Scientist: A valine on one helix of the target, a LuxR C-terminal-related transcriptional regulator from Streptomyces, sits at the heart of this site.

The target's sequence is: MTGPGRPRLGERRRGGRGAGRGRDAEAALSRIEELTLAERDVLRLLGTGLSNAEIAGQLYLSAGTVKAHISRTLTRTGCANRVQAAVLAHDVGLLNDR

The starting 64-residue minibinder is: MLEKLLKMSNKELFEYFKKEFGKNPKKFVEEFSKMLERGKKEGKLSDDQSDTFFSLFVKALEAQ

Colleague: That is the target's Val83, met by the binder's third and fourth helices. All structures and outcomes here come from computer predictions, not measurements.

Scientist: Binder Ser33 hydrogen-bonds to target Asn81 and touches Val83. Is binding preserved with Ser33→Phe?

Colleague: No, predicted binding falls sharply. Phenylalanine touches both residues but cannot form the hydrogen bond, which probably matters.

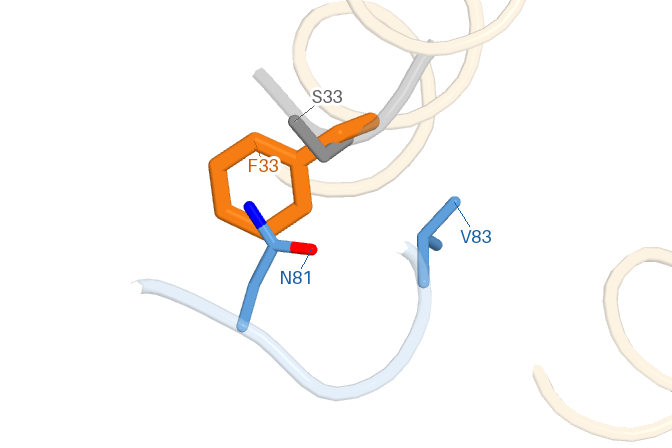
Ser33→Phe beside target Asn81 and Val83, with the old side chain gray, the new one orange and target residues blue. In every panel, a dashed line is a polar contact in that particular model; the text goes by what most predictions agree on, which may be fewer bonds.

Scientist: Binder Phe54 lies against target Gly49, Arg82, Val83 and Ala86, while Ser55 grazes Gly49. Up, down or flat after Ser33→Val, Phe54→Leu and Ser55→Val?

Colleague: Far down, with no reliable binding position predicted. Losing the hydroxyl at 33 or the broad ring at 54 could each contribute.

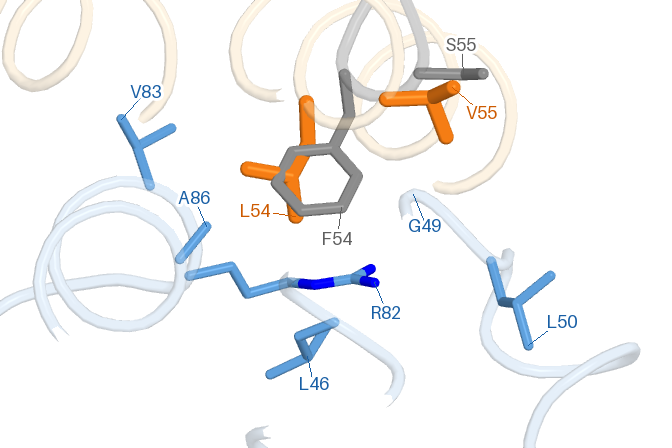
Phe54→Leu and Ser55→Val near target Gly49, Arg82, Val83 and Ala86.

Scientist: Binder Leu61 rests on target Val87 and His90. What would you anticipate from Leu61→Met?

Colleague: Essentially no predicted change. Methionine, similarly hydrophobic, keeps both contacts. The starting design remains the current lead.

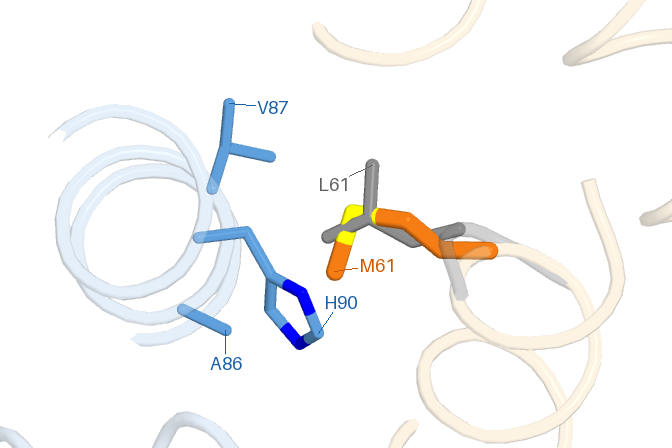
Leu61→Met beside target Ala86, Val87 and His90.

Scientist: Binder Asp51 touches target Ser51, and Phe57 covers target Val83 and Val87. Is binding preserved with Asp51→Glu and Phe57→Tyr?

Colleague: No, the prediction is much poorer, with no dependable placement. A hydroxyl may sit badly against those valines, though the longer acid could share the blame.

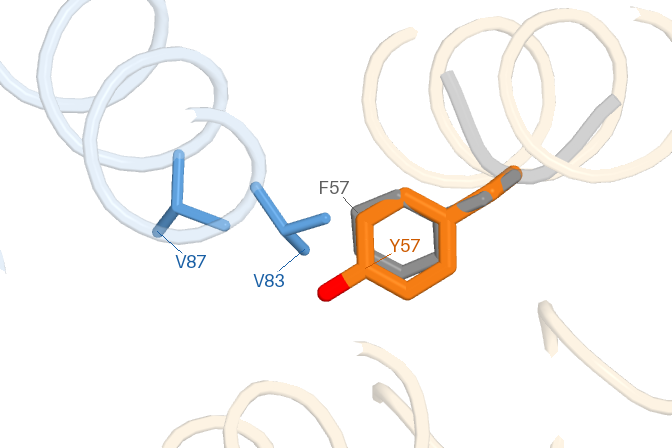
Phe57→Tyr beside target Val83 and Val87.

Scientist: At those same positions, up, down or flat after Asp51→Tyr and Phe57→Leu?

Colleague: Steeply down, and again the modelled arrangement is uncertain. Leucine may cover the valines less fully, or tyrosine may crowd the target's loop.

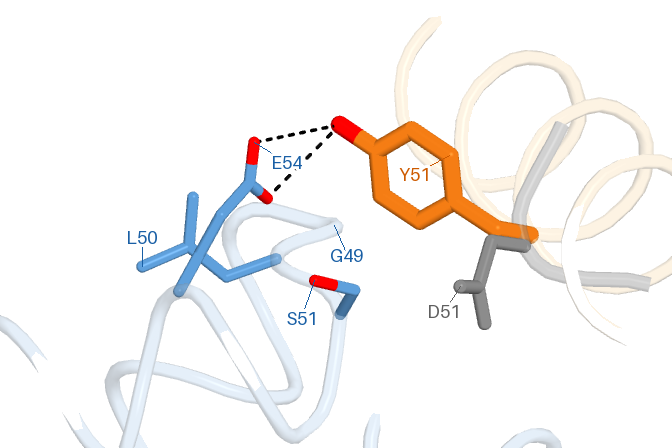
Asp51→Tyr near target Gly49, Leu50, Ser51 and Glu54.

Scientist: Binder Phe32, like Phe57, touches target Val83. What would you expect from Phe32→Tyr with Phe57→Met?

Colleague: A large predicted decline. Both still meet Val83, but Met57 misses Val87. Phenylalanine seems better at spanning the valines, although Tyr32 may also cost something.

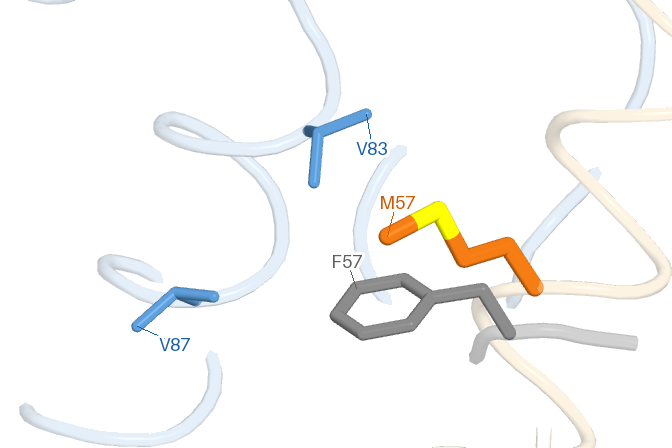
Phe57→Met beside target Val83 and Val87.

Scientist: Back to binder Asp51, on target Ser51, and Phe54, between target Gly49 and Val83. Does binding survive Asp51→Pro with Phe54→Ile?

Colleague: It is predicted to be far weaker, without a credible docking position. Proline may disturb the helix, and isoleucine lacks the ring's flat surface.

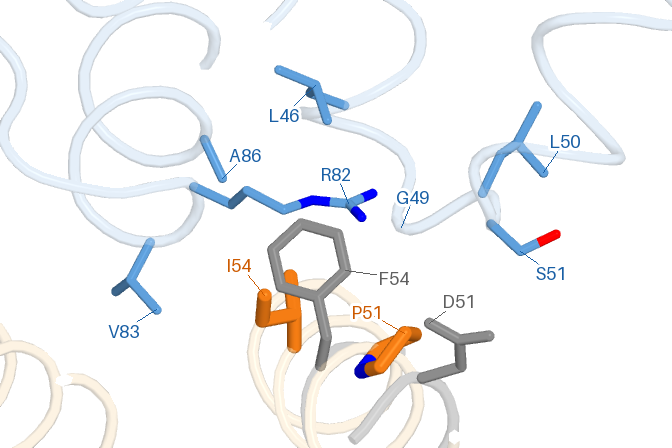
Asp51→Pro and Phe54→Ile near target Gly49, Ser51, Arg82 and Val83.

Scientist: Binder Val29 touches target Val83 and Gln84, Val58 touches Thr48 and Gly49, and Leu61 meets Val87 and His90. Up, down or flat after Val29→Thr, Val58→Thr and Leu61→Met?

Colleague: Up in the prediction, making this the current lead. Thr29 meets Val87, Thr58 stays on Gly49, and Met61 keeps its partners. Methionine alone changed little, so the threonines probably contribute, perhaps by adding polarity while keeping valine's shape.

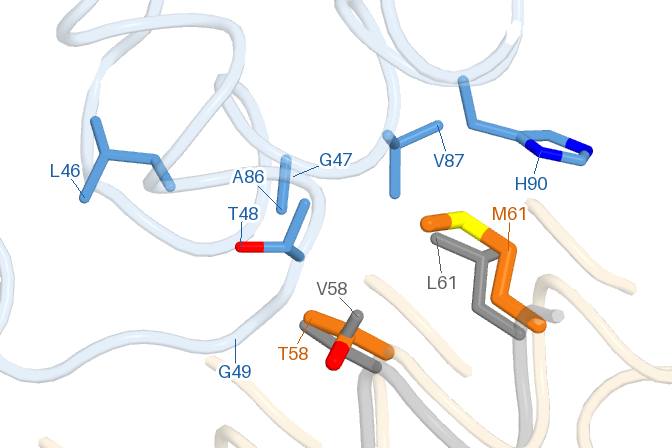
Val58→Thr and Leu61→Met near target Thr48, Gly49, Val87 and His90.

Scientist: Binder Glu62 now hydrogen-bonds to target His90 and touches Leu95. What would you anticipate from Glu62→Arg?

Colleague: A predicted improvement, so it joins the current lead. Arginine gives up that hydrogen bond but keeps Leu95, and binder Met61 gains target Ala86. A positive charge may suit the target's nearby Asp97.

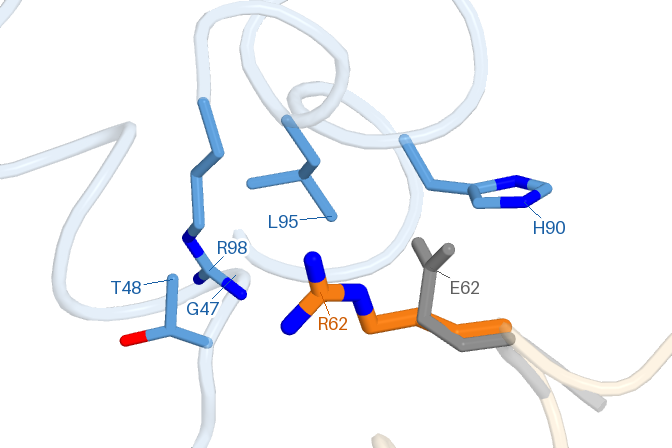
Glu62→Arg near target His90, Leu95 and Arg98.

Scientist: Binder Thr29 touches target Gln84 and Val87, Phe54 now also reaches Leu46, and Phe57 spans both valines. Is binding preserved with Thr29→Ile, Phe54→Tyr and Phe57→Leu?

Colleague: No, it is greatly reduced in the model. The binder shifts: Tyr54 leaves Leu46, Gly49 and Ala86, while Ile29 and Leu57 touch only Val83. New salt bridges to target Lys67 and Arg82 apparently cannot offset the lost packing.

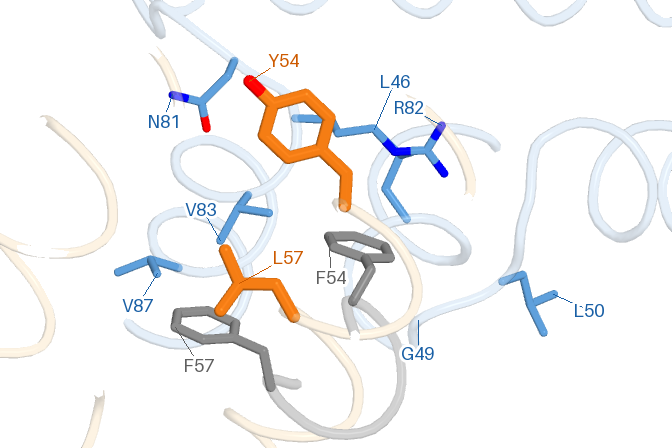
Phe54→Tyr and Phe57→Leu near target Asn81, Arg82, Val83 and Val87.

Scientist: Binder Phe21 brushes target Val87, and Asp51 still meets target Ser51. Up, down or flat after Phe21→His and Asp51→Gln?

Colleague: Down, by prediction. Gln51 adds a hydrogen bond to target Gly49's backbone, but His21 has no lasting contact, and binder Phe54 and Met61 lose Leu46 and Ala86 respectively. Phe21 may help support the binding face.

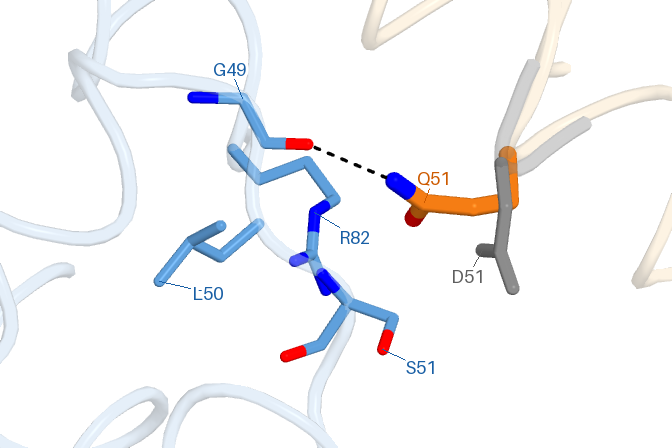
Asp51→Gln near target Gly49, Ser51 and Arg82.

Scientist: Binder Ser55 grazes target Gly49, Met61 covers Ala86, Val87 and His90, and Arg62 touches Leu95. What would you expect from Ser55→His, Met61→Ser and Arg62→Met?

Colleague: A severe predicted decline, with no trustworthy placement. Serine probably leaves the patch under 61 uncovered, though added bulk at 55 or lost charge at 62 could matter too.

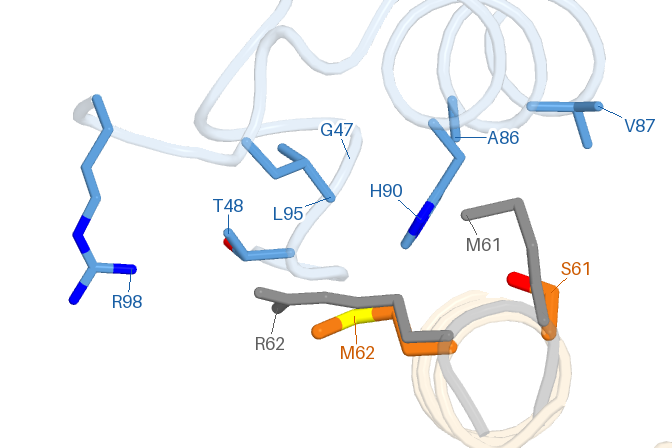
Met61→Ser and Arg62→Met near target Ala86, Val87, His90 and Leu95.

Scientist: Binder Thr58 sits against target Gly47 and Gly49. Is binding preserved with Thr58→His?

Colleague: No, predicted binding drops heavily and the binder's position becomes uncertain. Glycines let a helix approach closely, likely leaving no room for a ring.

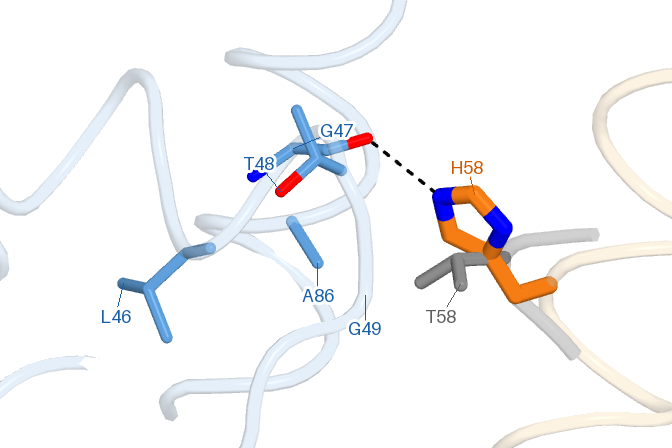
Thr58→His near target Gly47, Thr48 and Gly49.

Scientist: Binder Lys40 has no consistent contact with the target. Up, down or flat after Lys40→Leu?

Colleague: Down in the model. Leucine makes no consistent contact either, so the interface doesn't explain it.

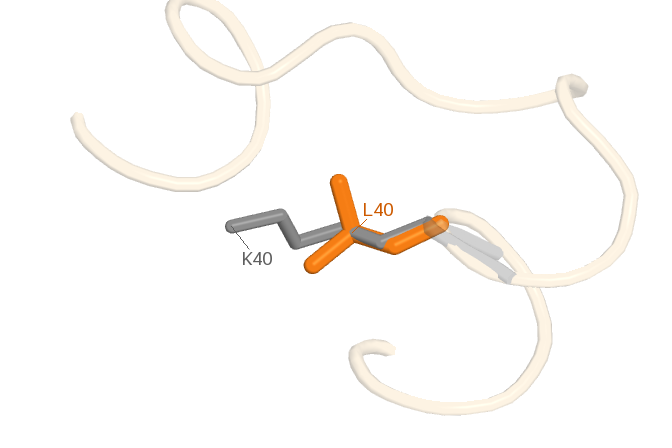
Lys40→Leu, with no target residue close enough to draw.

Scientist: Binder Lys11, on the second helix, also lacks a regular partner on the target. What would you anticipate from Lys11→Glu?

Colleague: Essentially the same predicted binding, and the current lead stays. Glutamate also remains clear of the target, so the charge reversal presumably matters little.

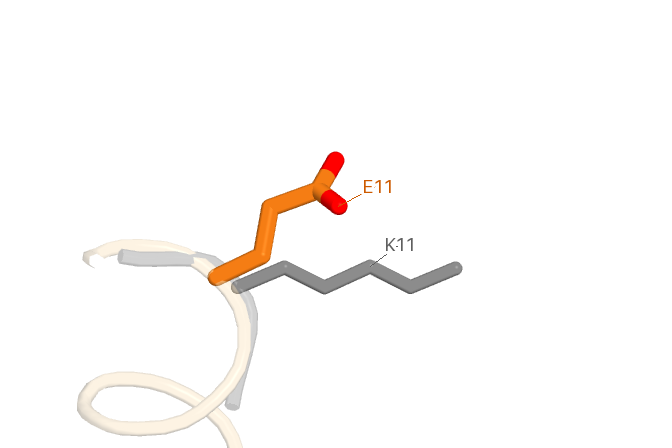
Lys11→Glu, with no target residue close enough to draw.

Scientist: Binder Asp51 touches target Ser51, and Ser55 skims target Gly49. Is binding preserved with Asp51→Asn and Ser55→Ala?

Colleague: Preserved and improved, the model predicts, and both enter the current lead. The contacts are unchanged and offer no explanation. Removing a charge may help, as may alanine's preference for helices.

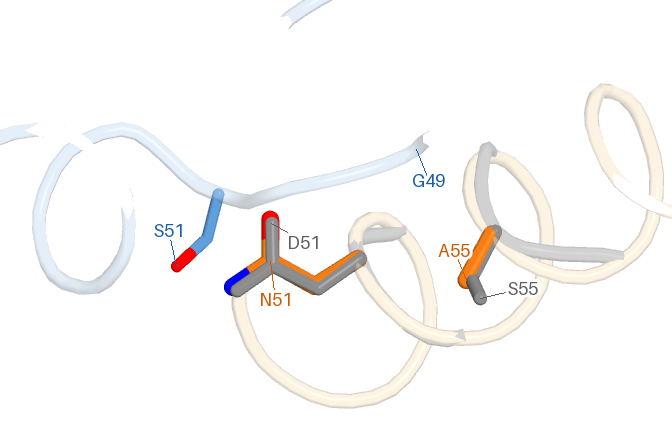
Asp51→Asn and Ser55→Ala beside target Gly49 and Ser51.

Scientist: Binder Asn51 now meets target Ser51, and Phe57 still spans the valines. Up, down or flat after Asn51→Arg and Phe57→Pro?

Colleague: Far down, with no convincing complex predicted. Proline removes the ring and probably kinks the helix, while arginine may be repelled by target Arg82.

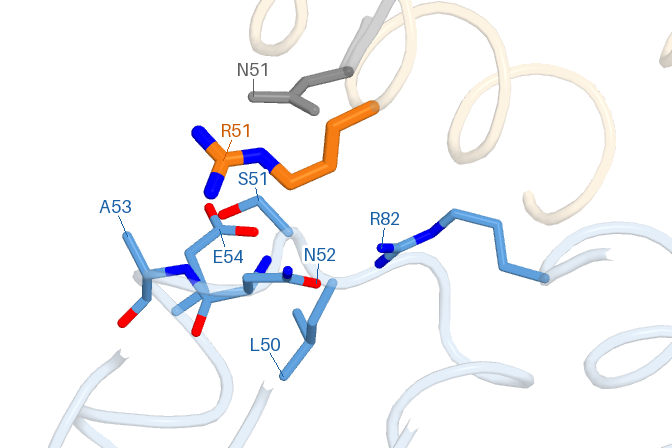
Asn51→Arg, laid onto the earlier design's pose, near target Ser51, Glu54 and Arg82.

Scientist: Which design comes out best overall?

Colleague: The one carrying Val29→Thr, Asp51→Asn, Ser55→Ala, Val58→Thr, Leu61→Met and Glu62→Arg. It is predicted to bind far better than the start, with a confidently modelled interface.

Its sequence is: MLEKLLKMSNKELFEYFKKEFGKNPKKFTEEFSKMLERGKKEGKLSDDQSNTFFALFTKAMRAQ

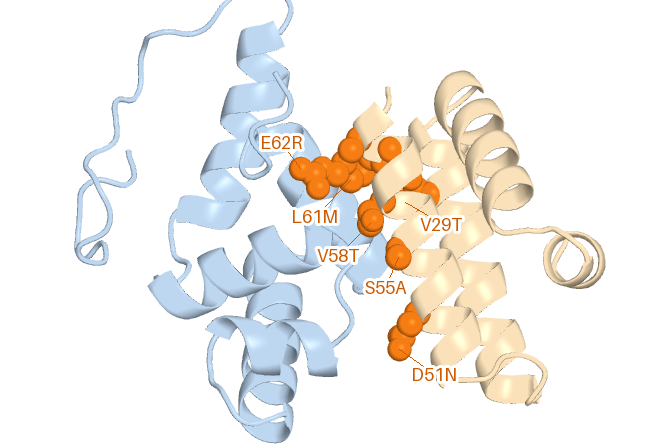
The whole final complex, with the target pale blue, the binder pale orange and side chains that differ from the start as orange spheres.

Scientist: So what does this target want from a binder?

Colleague: The predictions favor a hydrophobic core over the target's Val83, Ala86 and Val87, built from binder Phe32, Phe54 and Phe57, with methionine or leucine at 61. Around it they favor Ser33 hydrogen-bonding to target Asn81, compact threonines at 29 and 58, and Asn51 paired with Ala55 by the target's Gly49 loop. At 62 they favor arginine, which in the final model forms a salt bridge with target Asp97 and a hydrogen bond to Leu95's backbone.

They argue against bulky rings at 33 or 58 and against leucine at 40. Designs that replace the core phenylalanines or put proline in the fourth helix also fare badly, although those changes always come alongside others.